A tyrosine with a glutamate right beside it was the landmark of this site, an acidic stretch of surface broken by a small hydrophobic patch. It belonged to a septum formation-related domain-containing protein from Actinomycetes (the sequence may be just one domain of it), and the binder was a 73-residue minibinder. Nothing here was measured at the bench; all structures and binding effects were computed.

Target sequence: MSDGETNESAVVPCSEPHGYEVYHEFELADGEFPGSEAIQEEVLDKCVPEFGTFVGLAYEESSLDLTWYEPTQESWDSGNDRLVQCLVLDPAGDVEGSLEGAAR

Starting binder: QNLSREEFLRRYNEIRKKYGIKGGPTFKSAEEAERFLNDMRELMLNLGVLPSKERKRAIKDFLDALEILKALQ

Co-folded model of the target and the binder:
């Protein structure tokens, strides 16, 4: 469940359009809809290493965090949606400009 | 599904003890790594209850274990 009501917590799917920065994208394998658990595991496996490359500091060392957009069952079935977008965010608040190379 | 931070950490520490993990994870076999990953998967659905630093540590353990599993296969 990516949407606790008001909660934009990191490490859950992003449930609302936001100005967070996309730093990596990938497609899920074609076939049956994988479900949230399998998608989360792929997100961690693919978004977390790319975070370090983009930000310049490993995810576990950074003060920044990540979330992602993922397909829903509906967009998967009717829209052939396979896209995951890795998003970087600053939990402290709004950021002007890119977080690329922020190294924090 | 709505584990408290305390209950999450209790279960996480029990898993770490079960596999003898004191620093980063190490495993003697792919089967052991796979069992660790399976034990962790229920907790991974509840990462949101942790503060950022603890959450990031748990994620690192999981991903390190996943890399070990890949290397052993």
């Amino acid at each position: 469940m990516s949407d606790g009501e008001t909660n934009e917590s990191a490490v859950v799917p992003c449930s609302e359009p936001h100005g967070y920065e996309v730093y990596h994208e990938f497609e899920l394998a074609d076939g049956e809809f994988p479900g949230s658990e399998a998608i989360q595991e792929e997100v961690l496996d693919k978004c977390v290493p790319e975070f370090g490359t983009f930000v310049g500091l490993a995810y576990e060392e950074s003060s920044l965090d990540l979330t992602w957009y993922e397909p829903t069952q509906e967009s998967w079935d009717s829209g052939n949606d396979r896209l995951v977008q890795c998003l970087v965010l600053d939990p402290a608040g709004d950021v002007e400009g890119s977080l690329e190379g922020a190294a924090r | 599904q709505n584990l408290s931070r305390e209950e999450f950490l209790r279960r996480y520490n029990e898993i770490r003890k079960k596999y003898g993990i004191k620093g980063g994870p190490t495993f003697k076999s792919a089967e052991e790594a796979e069992r660790f990953l399976n034990d962790m998967r229920e907790l991974m659905l509840n990462l949101g209850v942790l503060p950022s630093k603890e959450r990031k540590r748990a994620i690192k353990d999981f991903l390190d274990a996943l890399e070990i599993l890949k290397a052993l296969q």

In the starting model, the binder's helix 3 laid Ile59 and Leu63 on the patch formed by target Leu44, Val48 and Tyr59. Around it, binder Arg55, Lys60 and Lys70 formed salt bridges with target Asp65, Glu60 and Asp45, respectively, while Arg41 reached from helix 2 to target Glu41. All mutations below were in the binder, and each mutant was built on and compared with the template, meaning the best design up to that point.

The first mutant had tryptophan in place of Leu45 and methionine in place of Leu63, and it came out behind in the prediction. Leu45, in a loop, had rested against target Glu37, and Leu63 against target Leu44 and Val48. The mutant could not be placed reliably on the target, so its new contacts were unknown. Either the bulky indole or the more flexible methionine might have spoiled the fit.

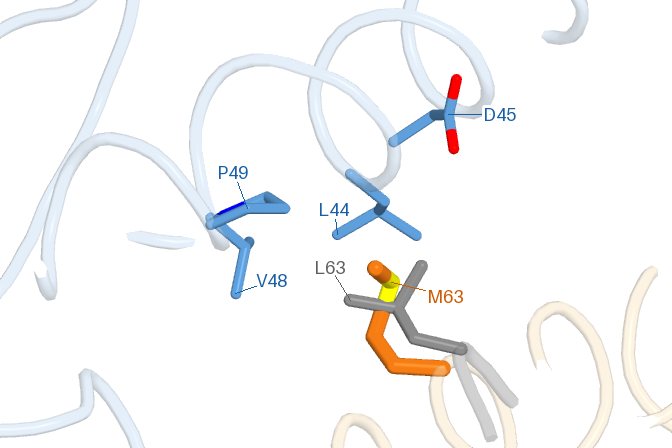
Methionine in place of Leu63 near target Leu44, Asp45 and Val48, with the old side chain in gray, the new one in orange and target residues in blue. Here and below, any dashes link polar atoms that lie close in one sampled model; only those that persist from model to model count as bonds in the text.

Lysine in place of Arg41, together with alanine in place of Leu45, scored below the template. The original residues had engaged target Glu41 and Glu37, and no trustworthy binding mode emerged without them. Lysine kept the charge but lacked arginine's reach, and alanine offered little surface for packing, so either could have been responsible.

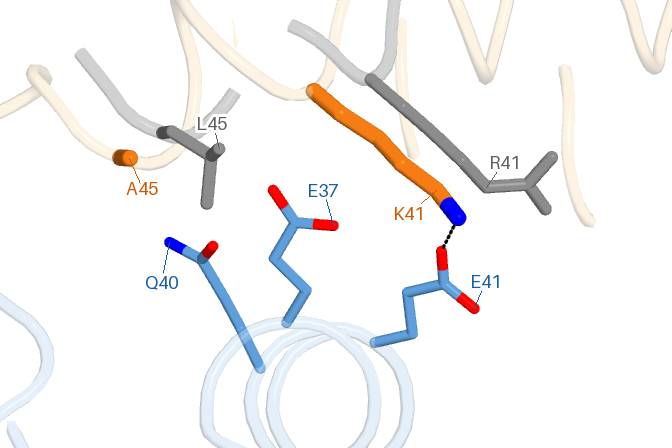
Alanine in place of Leu45 and lysine in place of Arg41, with target Glu37, Gln40 and Glu41.

With asparagine in place of Leu66, predicted affinity decreased. This helix 3 leucine had lain against target Asp45, and the mutant's position on the target was uncertain. Asparagine, a small polar residue and a poor helix former, may have weakened both that packing and the helix itself.

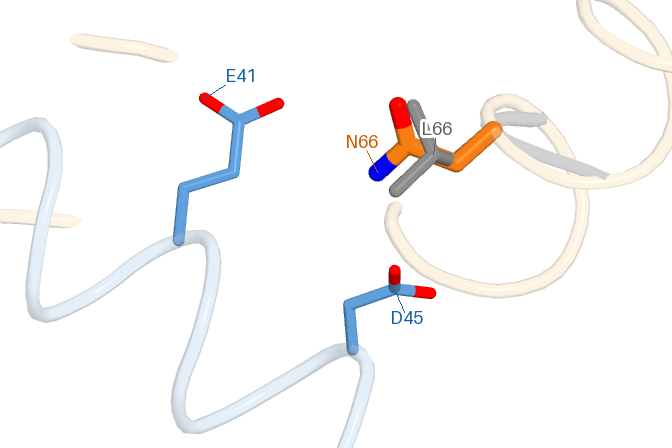
Asparagine in place of Leu66, overlaid on the template's pose beside target Glu41 and Asp45.

Methionine in place of Leu66 plus aspartate in place of Glu67 was predicted to be harmless, but brought no gain and was not kept. Methionine leaned on target Asp45 just as leucine had, and neither acid at position 67 held a lasting contact with the target. A long, helix-friendly side chain apparently could stand in for the leucine.

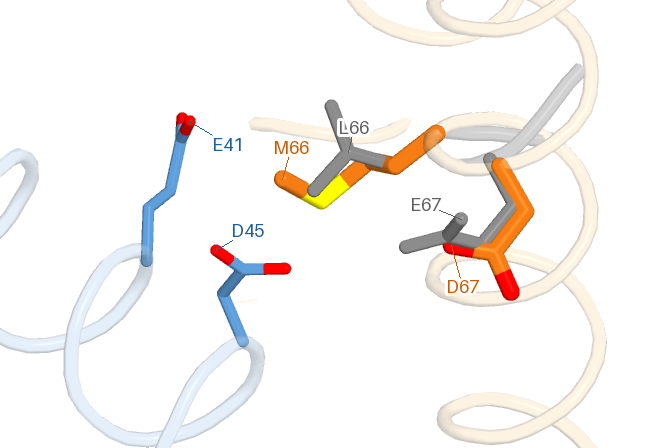
Methionine in place of Leu66 and aspartate in place of Glu67, with target Glu41 and Asp45.

Asparagine in place of Lys56 was predicted to be harmful. From helix 3, the lysine had hydrogen-bonded to the backbone of target Tyr59, Ser62 and Leu64 while packing along Tyr59 and Glu60. The mutant gave no dependable complex. Backbone carbonyls can cradle a lysine's charged tip, and asparagine was probably too short to reach them, besides being neutral.

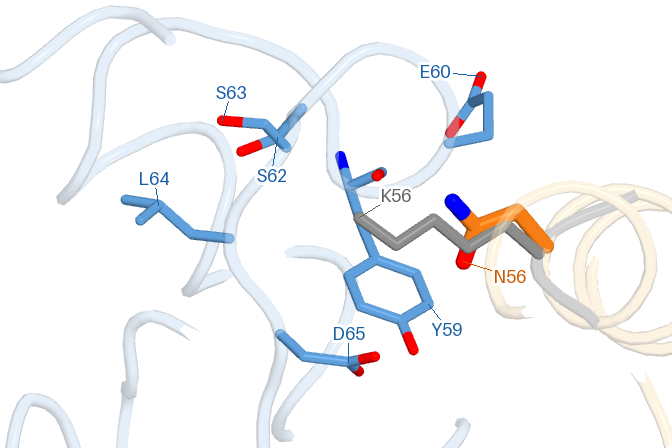
Asparagine in place of Lys56, superimposed on the template's pose near target Tyr59, Glu60, Ser62 and Leu64.

A mutant with leucine in place of Arg41 scored below the template. Leucine could not reproduce the salt bridge to target Glu41, and the binder's placement became doubtful. Because this mutation stood alone, it suggested that the charge pair helped anchor helix 2.

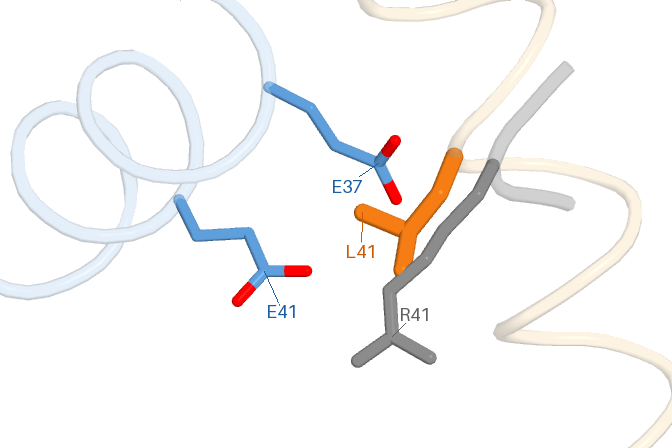
Leucine in place of Arg41, with target Glu37 and Glu41.

Histidine in place of Arg55 lowered predicted affinity. The arginine, on helix 3, had touched target Val11 and paired with Asp65, whereas the mutant's contacts could not be established. Histidine, being shorter and mostly uncharged at neutral pH, was likely a poor partner for that carboxylate.

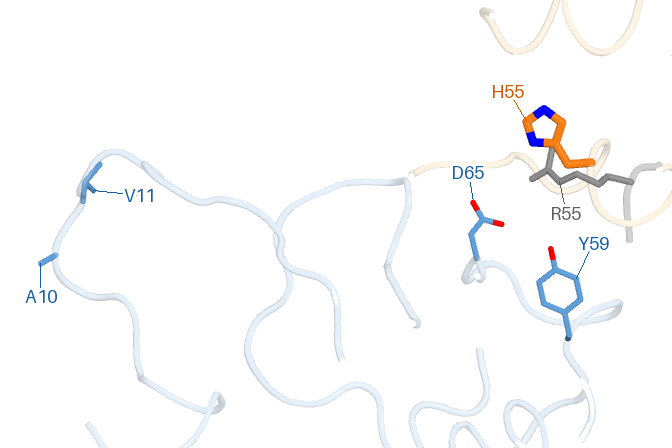
Histidine in place of Arg55, with target Ala10, Val11, Tyr59 and Asp65.

Tyrosine in place of both Arg41 and Phe62 came out behind in the prediction. Both original residues had converged on target Glu41, the arginine by charge and the helix 3 phenylalanine by packing. No reliable arrangement was found for the mutant. Losing the arginine may have been enough, so the effect of the extra hydroxyl at position 62 stayed open.

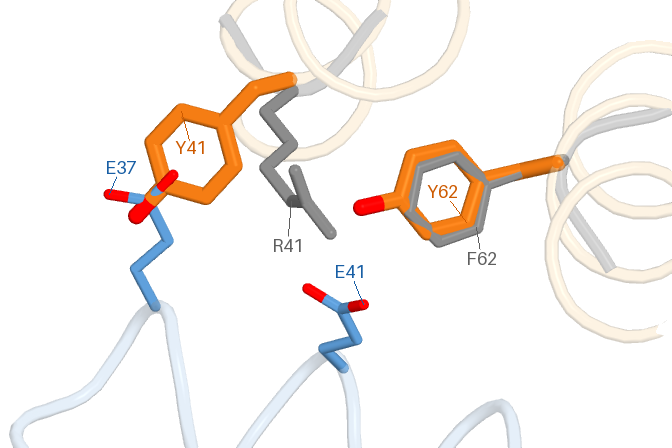
Tyrosine in place of Arg41 and of Phe62, laid onto the template's pose with target Glu37 and Glu41.

Predicted affinity decreased with tryptophan in place of Arg55 and asparagine in place of Lys70. These mutations removed the positive partners of target Asp65 and Asp45, toward opposite ends of helix 3, and left the binding mode unresolved. Giving up charge against such an acidic surface was a plausible cause, though the cost could not be divided between the mutations.

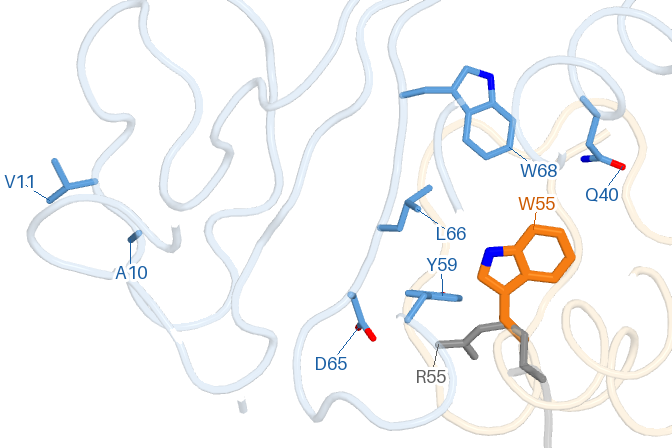
Tryptophan in place of Arg55, with target residues including Val11, Tyr59, Asp65 and Trp68.

Alanine in place of Leu47 was predicted to be harmful. This loop leucine had only grazed target Val11 and Gln40, yet the mutant could not be positioned with any certainty. The contacts did not explain the result; perhaps the leucine supported the binder's own loop.

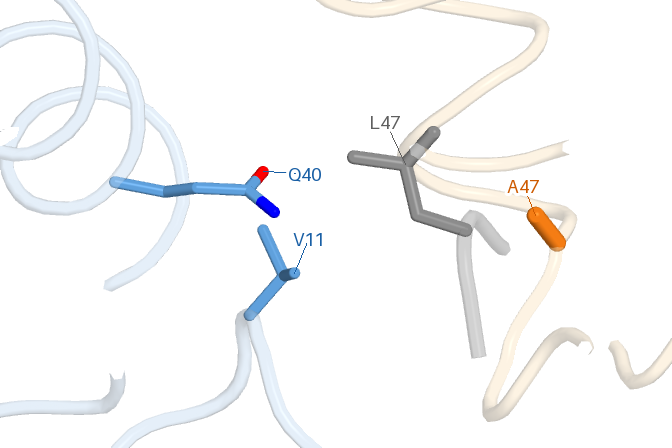
Alanine in place of Leu47, overlaid on the template's pose near target Val11 and Gln40.

Asparagine in place of Ser52, combined with phenylalanine in place of Arg55, scored below the template. Ser52, on helix 3, had merely brushed target Asp65, the arginine's salt-bridge partner. The modelled complex was too uncertain to read, but a phenyl ring had no charge to offer that aspartate, making position 55 the likelier culprit.

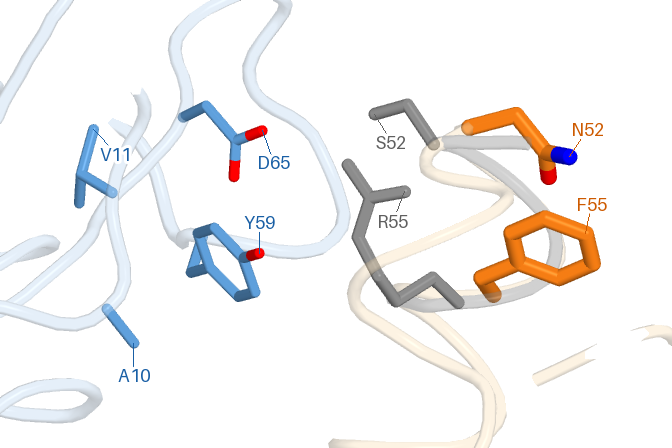
Phenylalanine in place of Arg55 and asparagine in place of Ser52, with target Val11, Tyr59 and Asp65.

The mutant carrying asparagine in place of Phe62 and glutamate in place of Leu66 fell behind in the prediction. The old side chains had covered target Glu41 and Asp45, and no credible complex showed what replaced those contacts. Repulsion between the new glutamate and these acids was a reasonable suspect, as was the loss of the aromatic ring.

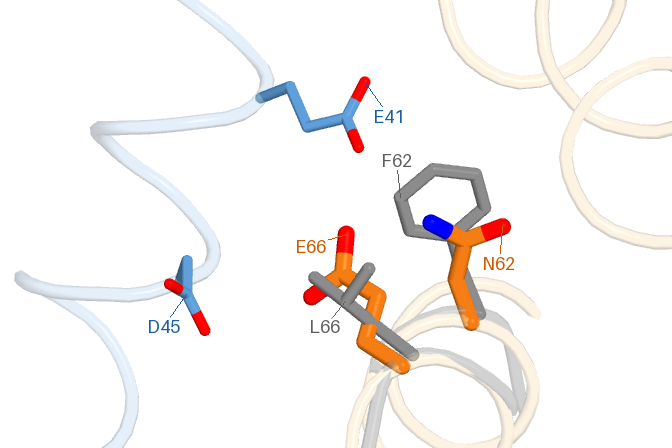
Glutamate in place of Leu66 and asparagine in place of Phe62, superimposed on the template's pose with target Glu41 and Asp45.

With asparagine in place of Arg41 and phenylalanine in place of Leu63, predicted affinity went down. The template's bridge to target Glu41 and its packing on Leu44 and Val48 gave way to an ill-defined interface. Phenylalanine might have crowded the hydrophobic patch, but the missing arginine could also have accounted for the drop.

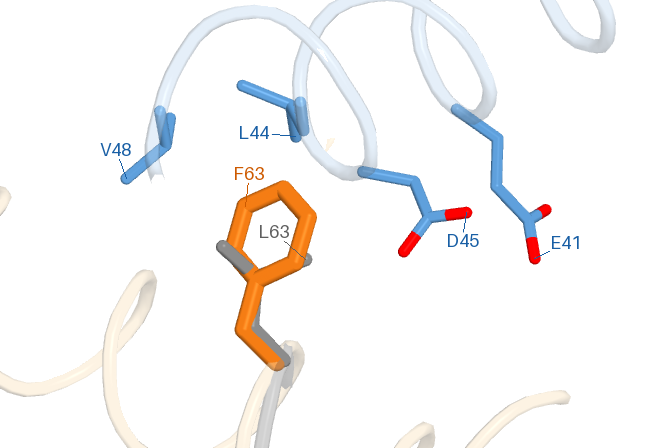
Phenylalanine in place of Leu63, laid onto the template's pose among target Glu41, Leu44, Asp45 and Val48.

Aspartate in place of Gly23 with methionine in place of Arg57 came out far ahead in the prediction. Neither loop position 23 nor helix 3 position 57 made a persistent target contact, before or after. The only gain was that binder Leu63 now also packed against target Asp45, which hardly explained so large an effect. The mutations may have steadied the binder's fold, for instance by stiffening a loop, but neither was tested alone. Both were carried forward in the new template.

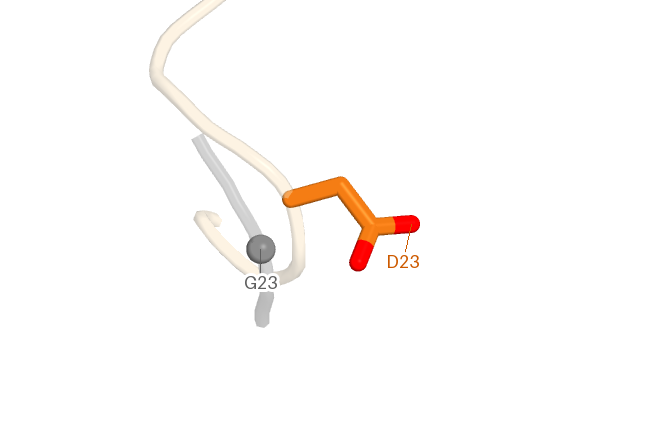
Aspartate in place of Gly23, with no target residue near enough to be drawn.

On that template, leucine in place of Arg41 and alanine in place of Lys56 caused a large decrease in predicted affinity. The side chains that had bridged to target Glu41 and bonded to the backbone of Tyr59, Ser62 and Leu64 were gone, and so was any well-defined binding mode. This agreed with the earlier single mutations at both positions.

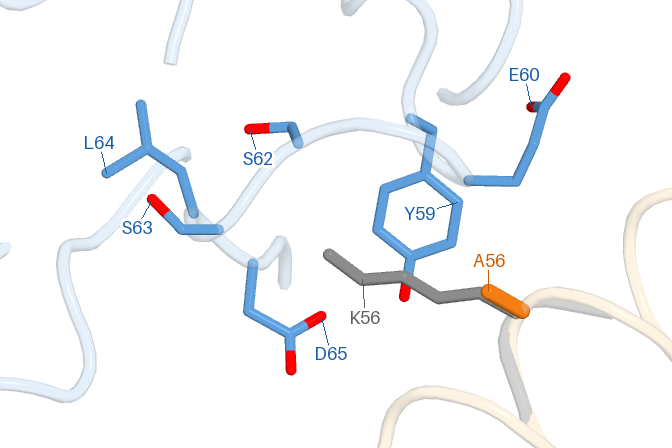
Alanine in place of Lys56, overlaid on the template's pose near target Tyr59, Glu60, Ser62 and Leu64.

Lysine in place of Arg55 scored far below the template. Arginine had formed the salt bridge with target Asp65, and the lysine mutant could not be placed convincingly despite keeping the charge. The position seemed to need arginine's extra length, or the hydrogen-bonding geometry of its flat guanidinium group.

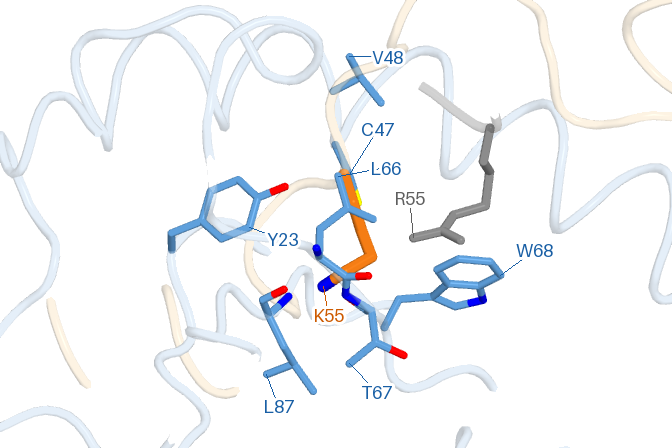
Lysine in place of Arg55, superimposed on the template's pose, with target residues including Tyr23, Val48, Leu66 and Trp68.

Tryptophan in place of Leu45 alongside tyrosine in place of Arg55 was predicted to be very harmful. The tryptophan spread over target Glu37, Gln40 and Glu41, where leucine had met only Glu37. The tyrosine, however, found no stable partner to replace the bridge to target Asp65, and binder Leu63 lost touch with target Asp45. Broader packing by the loop apparently could not make up for these losses.

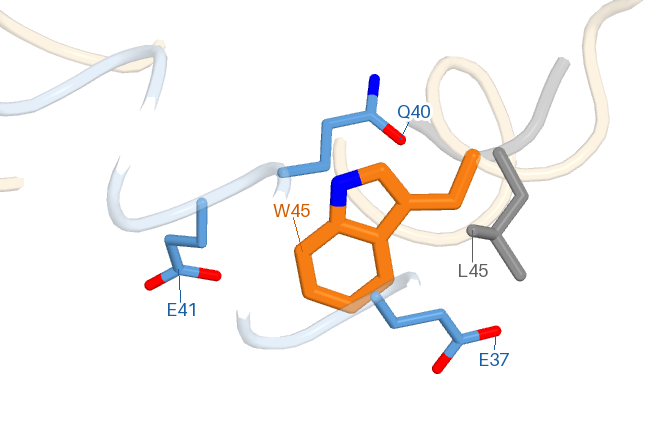
Tryptophan in place of Leu45, with target Glu37, Gln40 and Glu41.

Glutamine in place of Met44 and methionine in place of Arg55 came out far behind in the prediction. Met44, on helix 2, had made a backbone hydrogen bond to target Gln40, and Arg55 had paired with Asp65; neither replacement held on to the target. The binder shifted, so that its Leu45 traded packing on target Glu37 for a backbone hydrogen bond to Gln40, and its Leu47 settled on target Leu44 and Tyr59. Meanwhile binder Ile59 left target Tyr59, and binder Leu63 left target Asp45. Losing the arginine anchor may have allowed the slide, though the glutamine could have contributed.

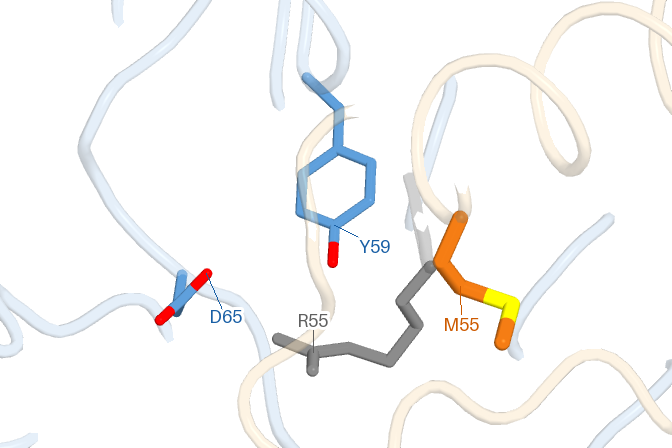
Methionine in place of Arg55, with target Tyr59 and Asp65.

With lysine in place of Leu66, predicted affinity increased, and the mutation was kept. Where leucine had simply rested on target Asp45, lysine formed salt bridges with both Glu41 and Asp45. In exchange, binder Lys70 lost its bridge to that aspartate and Leu63 lost its packing on it. Lysine probably retained the long, helix-friendly body shared by leucine and methionine while adding a charge that suited the neighboring acids, which asparagine and glutamate had not offered.

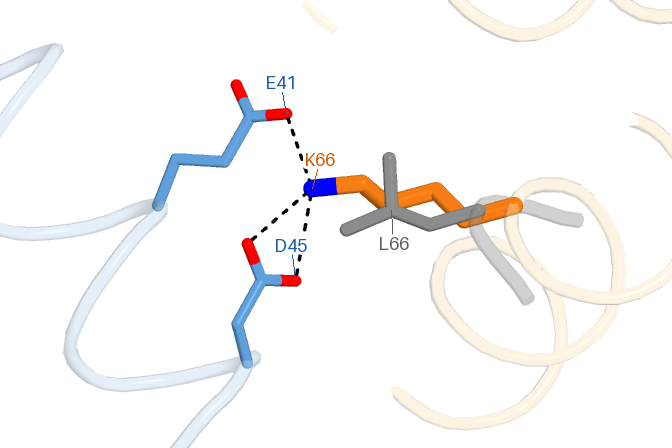
Lysine in place of Leu66, with target Glu41 and Asp45.

That mutant was the best design overall, with aspartate in place of Gly23, methionine in place of Arg57 and lysine in place of Leu66. It scored far above the starting binder, and its interface was predicted with confidence.

Final binder: QNLSREEFLRRYNEIRKKYGIKDGPTFKSAEEAERFLNDMRELMLNLGVLPSKERKMAIKDFLDAKEILKALQ

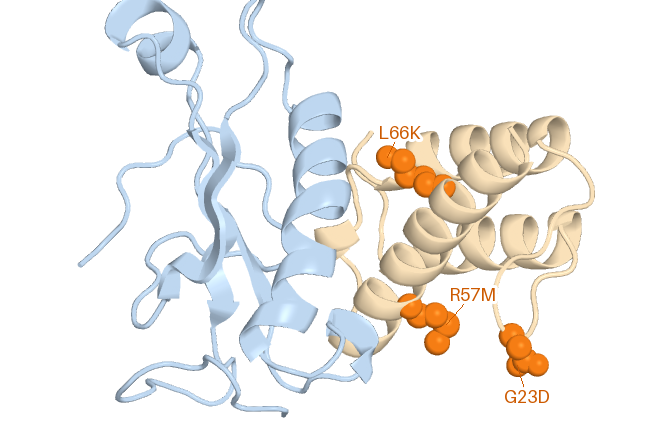
The whole final complex, with the target in pale blue, the binder in pale orange and the side chains that differ from the start as orange spheres.

For this target, the predictions favored a helix with a compact hydrophobic face surrounded by long, positively charged side chains. The clearest preferences in the binder were arginine at 55 for target Asp65, arginine at 41 for target Glu41, lysine at 56 for the backbone of target Tyr59, Ser62 and Leu64, and lysine at 66 between target Glu41 and Asp45. Binder Ile59 and Leu63 covered the hydrophobic patch, supported by Phe62 on target Glu41, Leu45 on Glu37, Met44 at Gln40 and Lys60 at Glu60, although none of these was mutated on its own.

The predictions disfavored shortening or neutralizing the basic anchors, even with lysine in place of Arg55, as well as trimming binder Leu47 or putting a short polar residue, and probably an acidic one, at position 66. They also strongly favored keeping binder Asp23 and Met57 together, a pair that made no lasting contact with the target and may have helped hold the binding face in shape.